Designing a nanobody against a DUF4255 protein

This site on a DUF4255 domain-containing protein from an Omnitrophica bacterium poses a problem of mixed chemistry. An isoleucine and a leucine offer a greasy patch, but the surrounding surface carries acidic groups, arginines and histidines. A binder has to cover the patch while finding suitable partners for its polar neighbours.

Target sequence: MDSAESFEQHLQSLVGETVDQIGWAPILGSAISLYLGERFKFIDPSPRRIPTRSEADRLYGYTYRLHLYLCAWRIQSSEEVILTWNDHRSMEPDTFRSLLKGLEGSTVRDVQFRLPTYDLRIQFSQGLELLTFCDSAGEDNDDYDFEFSVSNFLYEVGPGGRINAEVENRLDLSSPLDESIP

Starting nanobody: QVQLVESVGGLVQPGDSLRLSCAASGPGLGRYVLAWFRQVPGKEREFVSHINNDGDTKYADSVEGRFTISRDSAKRTVYLQMNTLAPEDTAAYYCAAVDVRESDEVRLEDVYSWGQGTLVTVSS

In silico complex, binder last:
Amino acid sequence: MDSAESFEQHLQSLVGETVDQIGWAPILGSAISLYLGERFKFIDPSPRRIPTRSEADRLYGYTYRLHLYLCAWRIQSSEEVILTWNDHRSMEPDTFRSLLKGLEGSTVRDVQFRLPTYDLRIQFSQGLELLTFCDSAGEDNDDYDFEFSVSNFLYEVGPGGRINAEVENRLDLSSPLDESIP
Amino acid sequence: QVQLVESVGGLVQPGDSLRLSCAASGPGLGRYVLAWFRQVPGKEREFVSHINNDGDTKYADSVEGRFTISRDSAKRTVYLQMNTLAPEDTAAYYCAAVDVRESDEVRLEDVYSWGQGTLVTVSS
């Protein structure tokens, strides 16, 4: 199975998953992360003396991570635009964070993509959707618009639908997060 | 792998200016915040400045107003313009690619790749 077919199949596996956490801070600007799915122990957790992180967040990673960093994106409902990648420049950080975190608890209902760029359309419960847009031609630049992790697979997607796929040593799938006390 | 190469530093007098550059190469640079750190011998490396993909900047208190971080239009070269240099700015300066995707601050342990470092000496 080539990287494109594998990527497309893994994208579809998002259907039914719930956004548990959004990753964003002012230092990231327009870059955002969505975390979904079951959590498993990191094989090699980074040093974890971070006051704002729980033990679960330090030691356990999510099955799914979608990270948008060089593409445009928009969150909308059927009636209004809620938030765009560009709003961090003029919006108070706490307001931007609050609107972005409105996706937490939402369940993925559908995932679509458009060739040649793999622009995404992710529809969530409660009438929300996330749209992504490639905004460069990607001539000699080998940067990526977004990356998508599923278990121990990583997909890096660049302008023009360029896909780099690799297997990572990220999660110990035999060690799911235990609901016992952290 | 991301690689970072700093320009040659220098020996200058107090009050002088100096501009450092950092040439960045490798796939996936856009996932990292680019930063400058500096190190006085015997001390830990300390944050100087960073710039993200959107061009947003931040500075350590000790250099704000005197130093300016920027990047070229191709976003593969990062600059540090250092004005009004003082002897306390003497240090090895390092360009860094910082992975902050799971953190809300720039920390040494989040540095993915370092440059080789370049010495800046401000004589007393």

All structures and binding outcomes here are computed, and none has been checked by experiment. Numbering runs sequentially along each chain, with no antibody scheme.

The starting design uses all three binding loops. CDR1 meets the acidic target residues Asp143, Glu147 and Glu156, CDR2 meets target Ser30, His88 and Arg89, and CDR3 reaches target Arg53. Each loop also touches target Ile27. Every variant is compared with the incumbent, the best design so far, and all swaps are in the binder.

1. Q: Val100 in CDR3 rests against target Ile27 and Leu28. What is the net effect of V100P on binding? A: No net effect is predicted, and the incumbent stays. Proline covers the same residues, though the binder shifts. Either compact nonpolar side chain seems to suit this greasy spot.

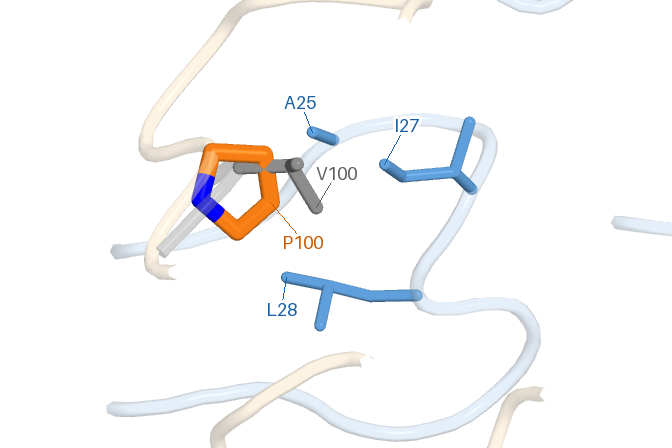
V100P beside target Ala25, Ile27 and Leu28, with the old side chain overlaid in gray, the new one in orange and target residues in blue. Here and below, any dashes link polar atoms that lie close in one sampled model; some don't hold up in repeat predictions, and the text doesn't count them.

2. Q: Leu29 in CDR1 hydrogen-bonds through its backbone to target Asp143, while in CDR3 Glu105 grazes target Ile27 and Val106 leans on it. Do L29D, E105D and V106I leave the target bound more firmly? A: No, less firmly in the prediction. Ile106 keeps its contact, Asp105 has no steady partner, and Asp29 pairs with target Arg48. The binder shifts and its Arg31 loses salt bridges to target Glu147 and Glu156, possibly a poor trade.

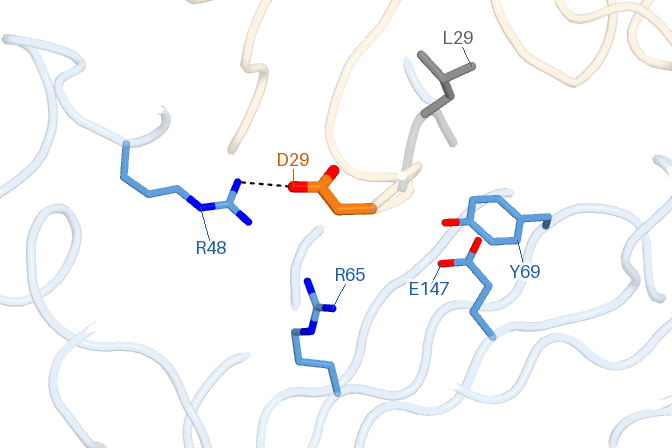
L29D overlaid on the new pose, with target Arg48, Arg65, Tyr69 and Glu147.

3. Q: Leu29 bonds to target Asp143 through its backbone. Does L29I leave affinity intact? A: Yes, predicted affinity is intact, though the swap is not kept. Ile29 and Gly30 let go of target Asp143, while binder Arg76 finds the backbone of target Asp142. New contacts may offset the lost ones.

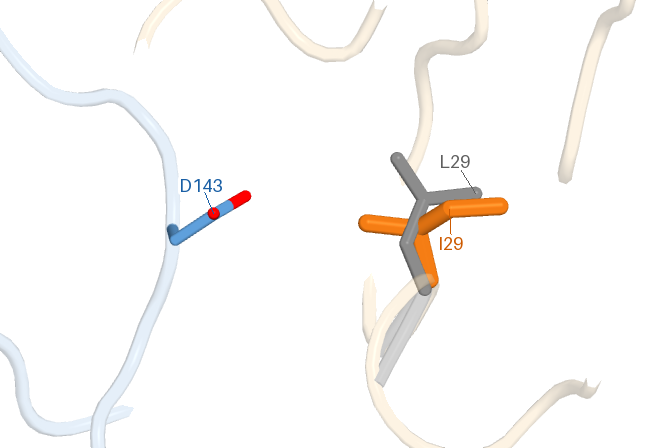
L29I overlaid on the new pose, with target Asp143.

4. Q: Arg107 in CDR3 lies against target Ile50. Is R107G good or bad for binding? A: Neither, by prediction, so arginine stays. Glycine makes no lasting contact, which suggests that the long side chain contributes little in this pose.

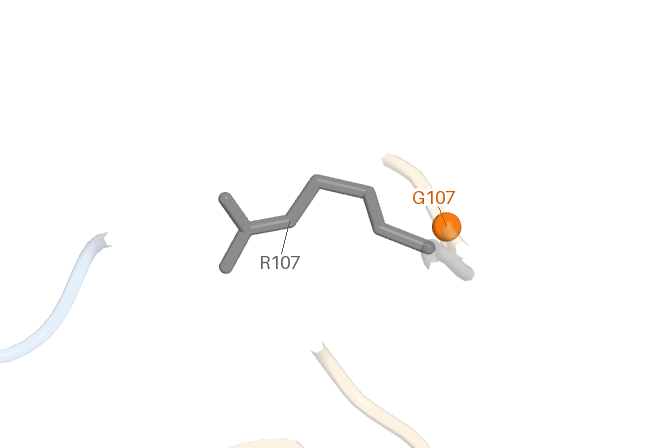
R107G overlaid on the new pose, with no target residue near enough to draw.

5. Q: The backbone of Gly30 in CDR1 bonds to target Asp143. Is G30D tolerated without loss of affinity? A: No, much of the predicted affinity is lost. Asp30 moves to target His67 and Tyr69, and binder Arg31 loses its bridges to target Glu147 and Glu156. A carboxylate is probably unwelcome beside this acidic patch, and the loop may need glycine's flexibility.

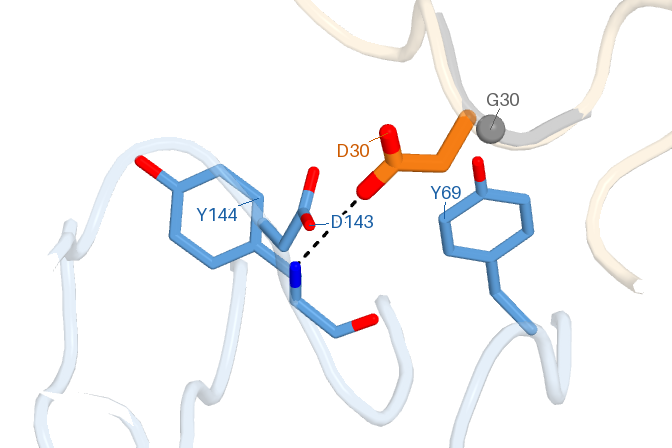
G30D overlaid on the new pose, with target Tyr69, Asp143 and Tyr144.

6. Q: Gly28 in CDR1 only skims the target loop around Asp142. In CDR3, Arg101 bridges to target Glu147 and lies against His67 and the like-charged Arg65, while Asp104 brushes target Ala25 and Ile27. What is the net effect of G28K, R101L and D104R? A: A net gain in predicted binding, and this variant becomes the incumbent. Lys28 bonds backbone to backbone with target Asp142, lies along Tyr144 and takes over Glu156 from binder Arg31. Leu101 grazes target Leu28, and Arg104 covers target Gly23 and Ala25, despite nearby Arg53. Both the lysine's fit and relief of repulsion at position 101 could help, but their shares cannot be separated.

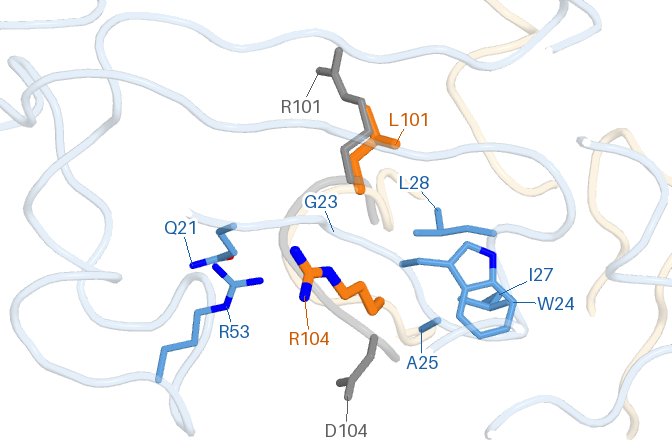
D104R and R101L, with target Gly23, Ala25, Ile27, Leu28 and Arg53.

7. Q: Pro27 in CDR1 now sits against target Asp142. Is the target held more firmly with P27H? A: No, far less firmly in the model. His27 only brushes target Glu156, and new salt bridges elsewhere do not compensate. Proline's rigid ring may help shape the loop beside binder Lys28.

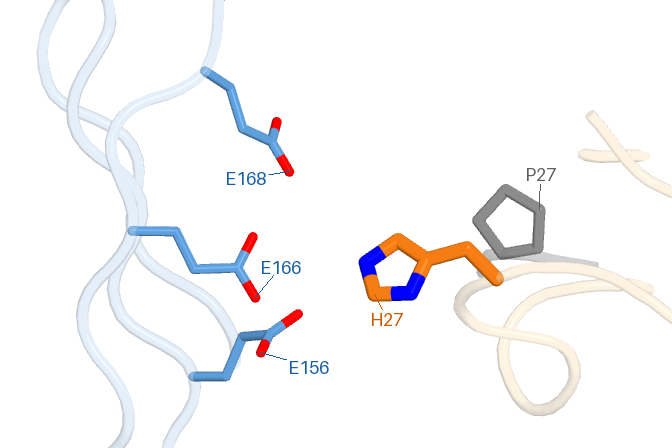
P27H overlaid on the new pose, with target Glu156, Glu166 and Glu168.

8. Q: Glu102 in CDR3 hydrogen-bonds to target Tyr35 and, through its backbone, to target Arg53. Does affinity survive E102D? A: No, predicted affinity drops sharply. Asp102 makes only glancing contacts, and the binder shifts. The charge is unchanged but the side chain is one carbon shorter, so reach is the likely issue.

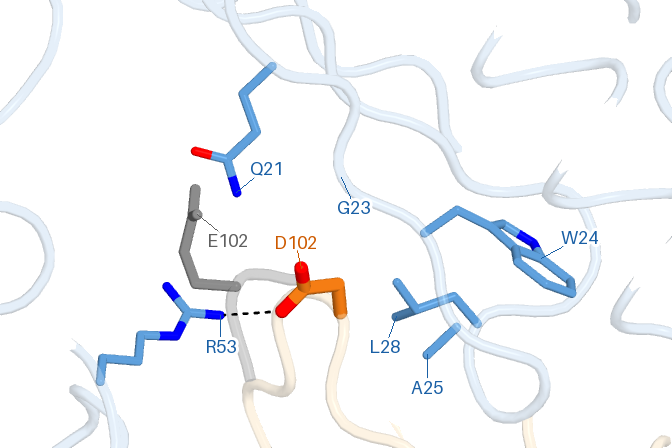
E102D overlaid on the new pose, with target Trp24, Ala25, Leu28 and Arg53.

9. Q: In this incumbent, Arg107 hydrogen-bonds to the backbone of target Arg48. Good or bad for binding: R107S? A: Bad, according to the prediction. Serine finds no steady partner, and binder Lys28 loses its backbone bond to target Asp142. Glycine is harmless in variant 4, so arginine's length may matter only once it has a hydrogen bond to make.

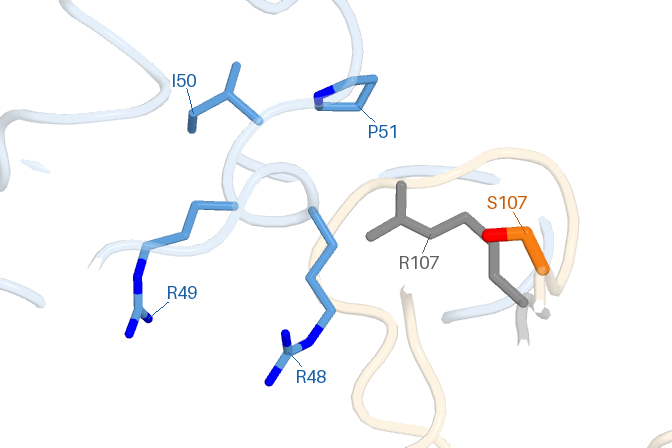
R107S, with target Arg48, Arg49, Ile50 and Pro51.

10. Q: Pro27 touches target Asp142, Val106 now only grazes target Ile27, and Arg107 bonds to target Arg48. Are P27L, V106L and R107A tolerated? A: No, predicted affinity is lost. Leu106 settles on target Leu28, but Leu27 and Ala107 hardly reach the target. The loss fits the single swaps at binder positions 27 and 107, and leaves the effect of Leu106 unknown.

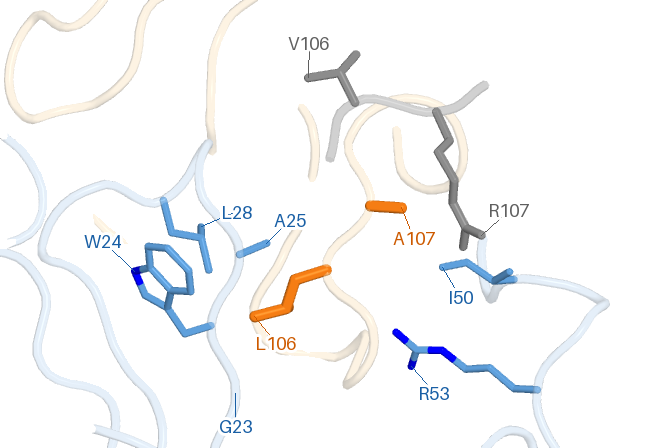
V106L and R107A overlaid on the new pose, with target Ala25, Leu28, Ile50 and Arg53.

11. Q: Leu29 bonds to target Asp143, while Ser103 and Val106 in CDR3 lightly touch target Ile50 and Ile27, respectively. What is the net effect of L29I, S103T and V106H? A: A large net loss in predicted binding. His106 presses on target Ala25 and Ile27, Ile29 and Thr103 make only faint contacts, and CDR1 loses backbone bonds to target Asp142 and Asp143. The bulkier histidine may displace the binder, although L29I, neutral earlier, could act differently beside Lys28.

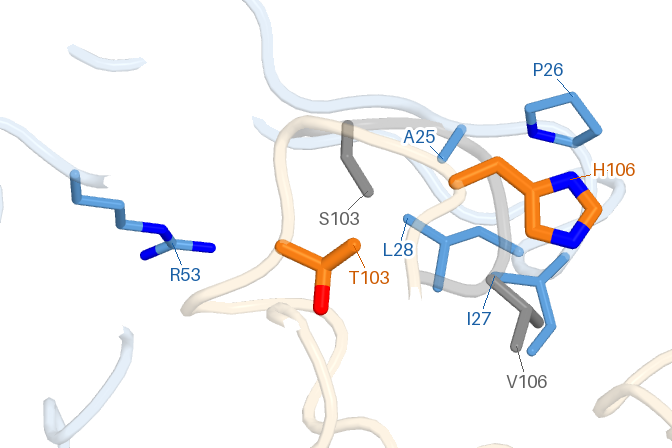
V106H and S103T overlaid on the new pose, with target Ala25, Ile27, Leu28 and Arg53.

12. Q: Leu101 in CDR3 scarcely reaches target Leu28. Does L101V leave the target bound more firmly? A: Yes, more firmly in the model, making this the new incumbent. Val101 nestles against target His67, binder Arg31 adds packing against target Glu147, and binder Glu102 meets target Arg48. The shorter, branched side chain probably fits better against this strand.

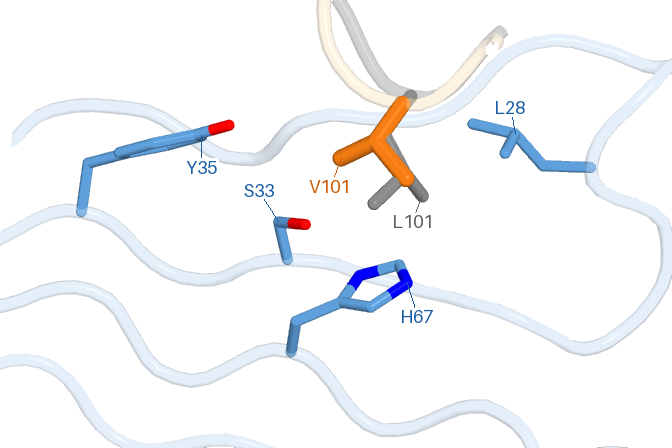
L101V, with target Leu28, Ser33, Tyr35 and His67.

13. Q: Gly26 skims target Asp142, Arg31 lies on target Tyr69 and pairs with Glu147, and Val100 covers target Ile27. Do G26H, R31M and V100G leave affinity intact? A: No, computed affinity falls steeply. His26 and Gly100 make no steady contact, and Met31 only grazes target His67 and Tyr69. Removing a salt bridge and nonpolar packing together is a plausible cause, though no single swap can be blamed.

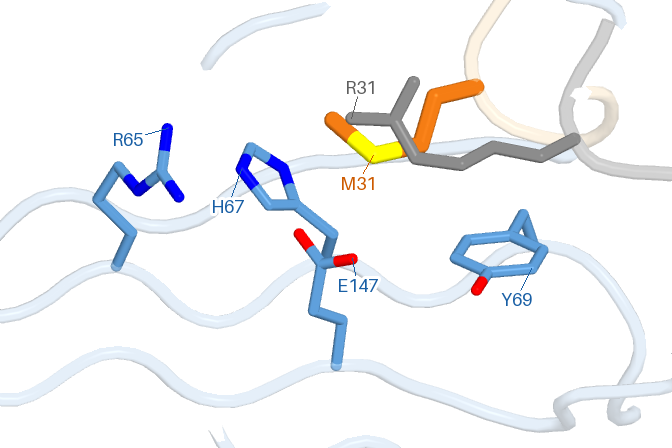
R31M, with target Arg65, His67, Tyr69 and Glu147.

14. Q: Leu29 and Gly30 bond to target Asp143. Asp54 in CDR2 hydrogen-bonds to target Ser30, touches His88 and forms a salt bridge with Arg89. Are L29I, G30K and D54Y good or bad for binding? A: Very bad, by prediction. Lys30 pairs with target Asp140 and Asp143, Ile29 loses contact, and Tyr54 moves onto target Leu70 and Trp85. Binder Lys28 also leaves target Tyr144. The new pairings apparently cannot replace the polar network they disturb.

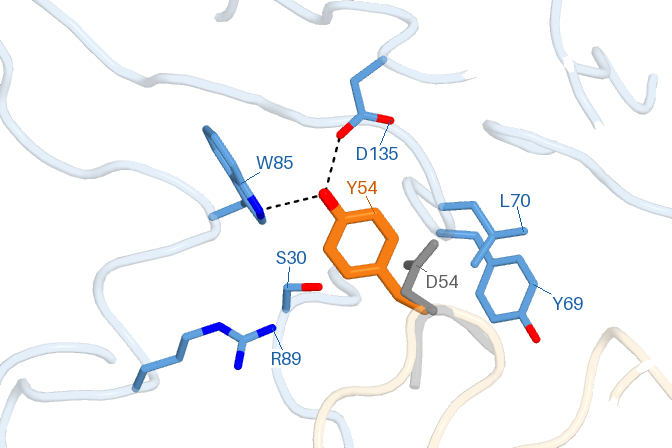
D54Y overlaid on the new pose, with target Ser30, Leu70, Trp85 and Arg89.

15. Q: Lys28 engages target Asp142, Tyr144 and Glu156, while Asp54 and Asp56 between them hold target Ser30, His88 and Arg89. Are K28G, D54K and D56N tolerated? A: No, the predicted loss of affinity is large. The model cannot place this binder reliably, so its contacts offer no explanation. Removing Lys28 and putting a positive charge near target Arg89 could both hurt.

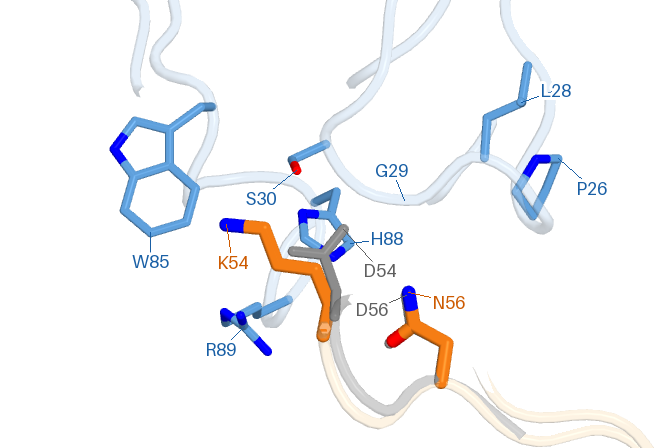
D54K and D56N laid onto the earlier pose, with target Ser30, Trp85, His88 and Arg89.

16. Q: Leu29 still makes its backbone bond to target Asp143. What is the net effect of L29K? A: A large net loss in modelled binding. Lys29 reaches target Glu166, but binder Lys28 loses its bonds to target Asp142 and Glu156, and binder Gly30 releases target Asp143. The added charge seems to draw the loop out of position.

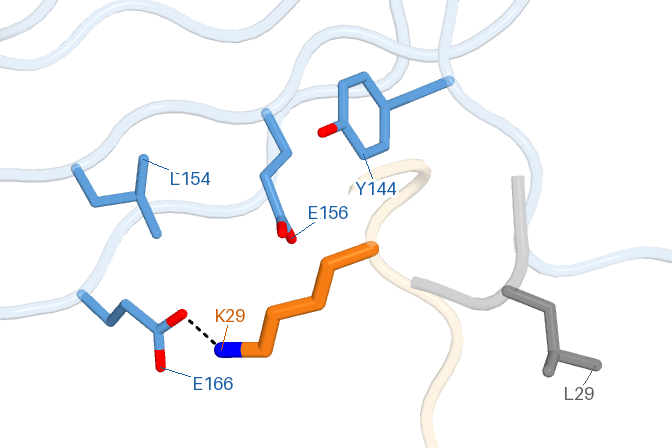
L29K overlaid on the new pose, with target Tyr144, Leu154, Glu156 and Glu166.

17. Q: Asp54 bonds to target Ser30 and Arg89, Asp56 bonds to target His88, and Arg104 covers target Gly23 and Ala25. Do D54N, D56N and R104D give a firmer hold? A: No, a far weaker one is predicted. Asn54 keeps a bond to target Ser30 but loses Arg89, Asn56 only brushes target His88, and Asp104 pairs with target Arg97 as the binder shifts. Neutralising CDR2 may be costly, though the charge reversal in CDR3 could contribute too.

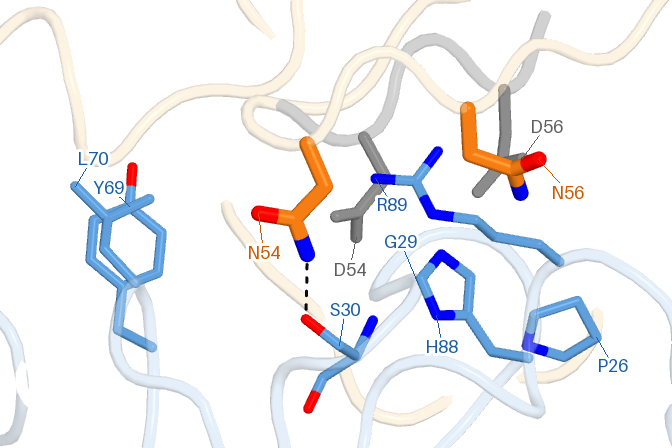
D54N and D56N, with target Ser30, Leu70, His88 and Arg89.

18. Q: Asp54 hydrogen-bonds to target Ser30, rests on His88 and pairs with Arg89. Does D54S alone leave affinity intact? A: No, predicted affinity drops sharply. The pose holds, and Ser54 keeps the hydrogen bonds to target Ser30 and Arg89, but the salt bridge and the packing on His88 disappear. This suggests that the carboxylate supplies something neutral hydrogen bonding cannot.

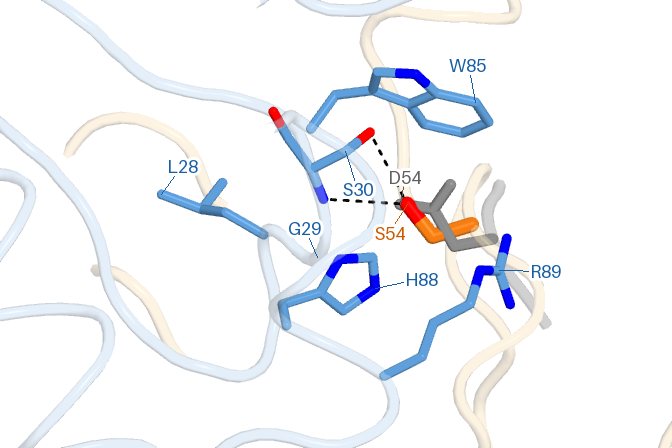
D54S, with target Ser30, Trp85, His88 and Arg89.

The best design is variant 12, which carries G28K, R101V and D104R relative to the start. Its predicted binding is far better than the starting design's, and its interface is modelled with confidence.

Final sequence: QVQLVESVGGLVQPGDSLRLSCAASGPKLGRYVLAWFRQVPGKEREFVSHINNDGDTKYADSVEGRFTISRDSAKRTVYLQMNTLAPEDTAAYYCAAVDVVESREVRLEDVYSWGQGTLVTVSS

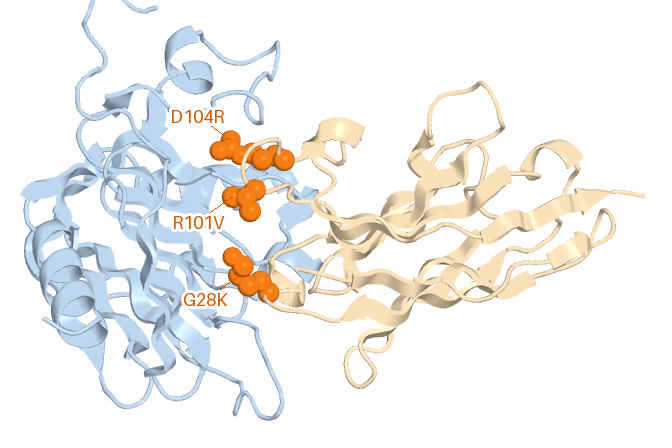
The final complex, with the target in pale blue, the binder in pale orange and the side chains changed by G28K, R101V and D104R as orange spheres.

What does this target want from a binder? Along its acidic patch, the predictions favor precisely placed positive charges in CDR1: Lys28 facing target Glu156 and Tyr144, and Arg31 facing target Glu147. Around them they favor Pro27, a nonpolar residue at 29 and Gly30, which appear to present the loop's backbone to target Asp142 and Asp143. In CDR2 they favor an acid at position 54, facing target Ser30 and Arg89, with binder Asp56 alongside at target His88.

In CDR3, the predictions favor compact nonpolar side chains at 100 and 101, against target Ile27 and His67. They also favor the full length of Glu102 to reach target Tyr35, and Arg107 to reach the backbone at target Pro47 and Arg49. Binder Arg104 is part of the best design, though its own contribution is never isolated.

The predictions argue against charging binder positions 29 or 30, replacing Pro27, shortening Glu102 or removing the acid at 54. Several weaker variants gain salt bridges, so a new charge pair should be weighed against the contacts it displaces.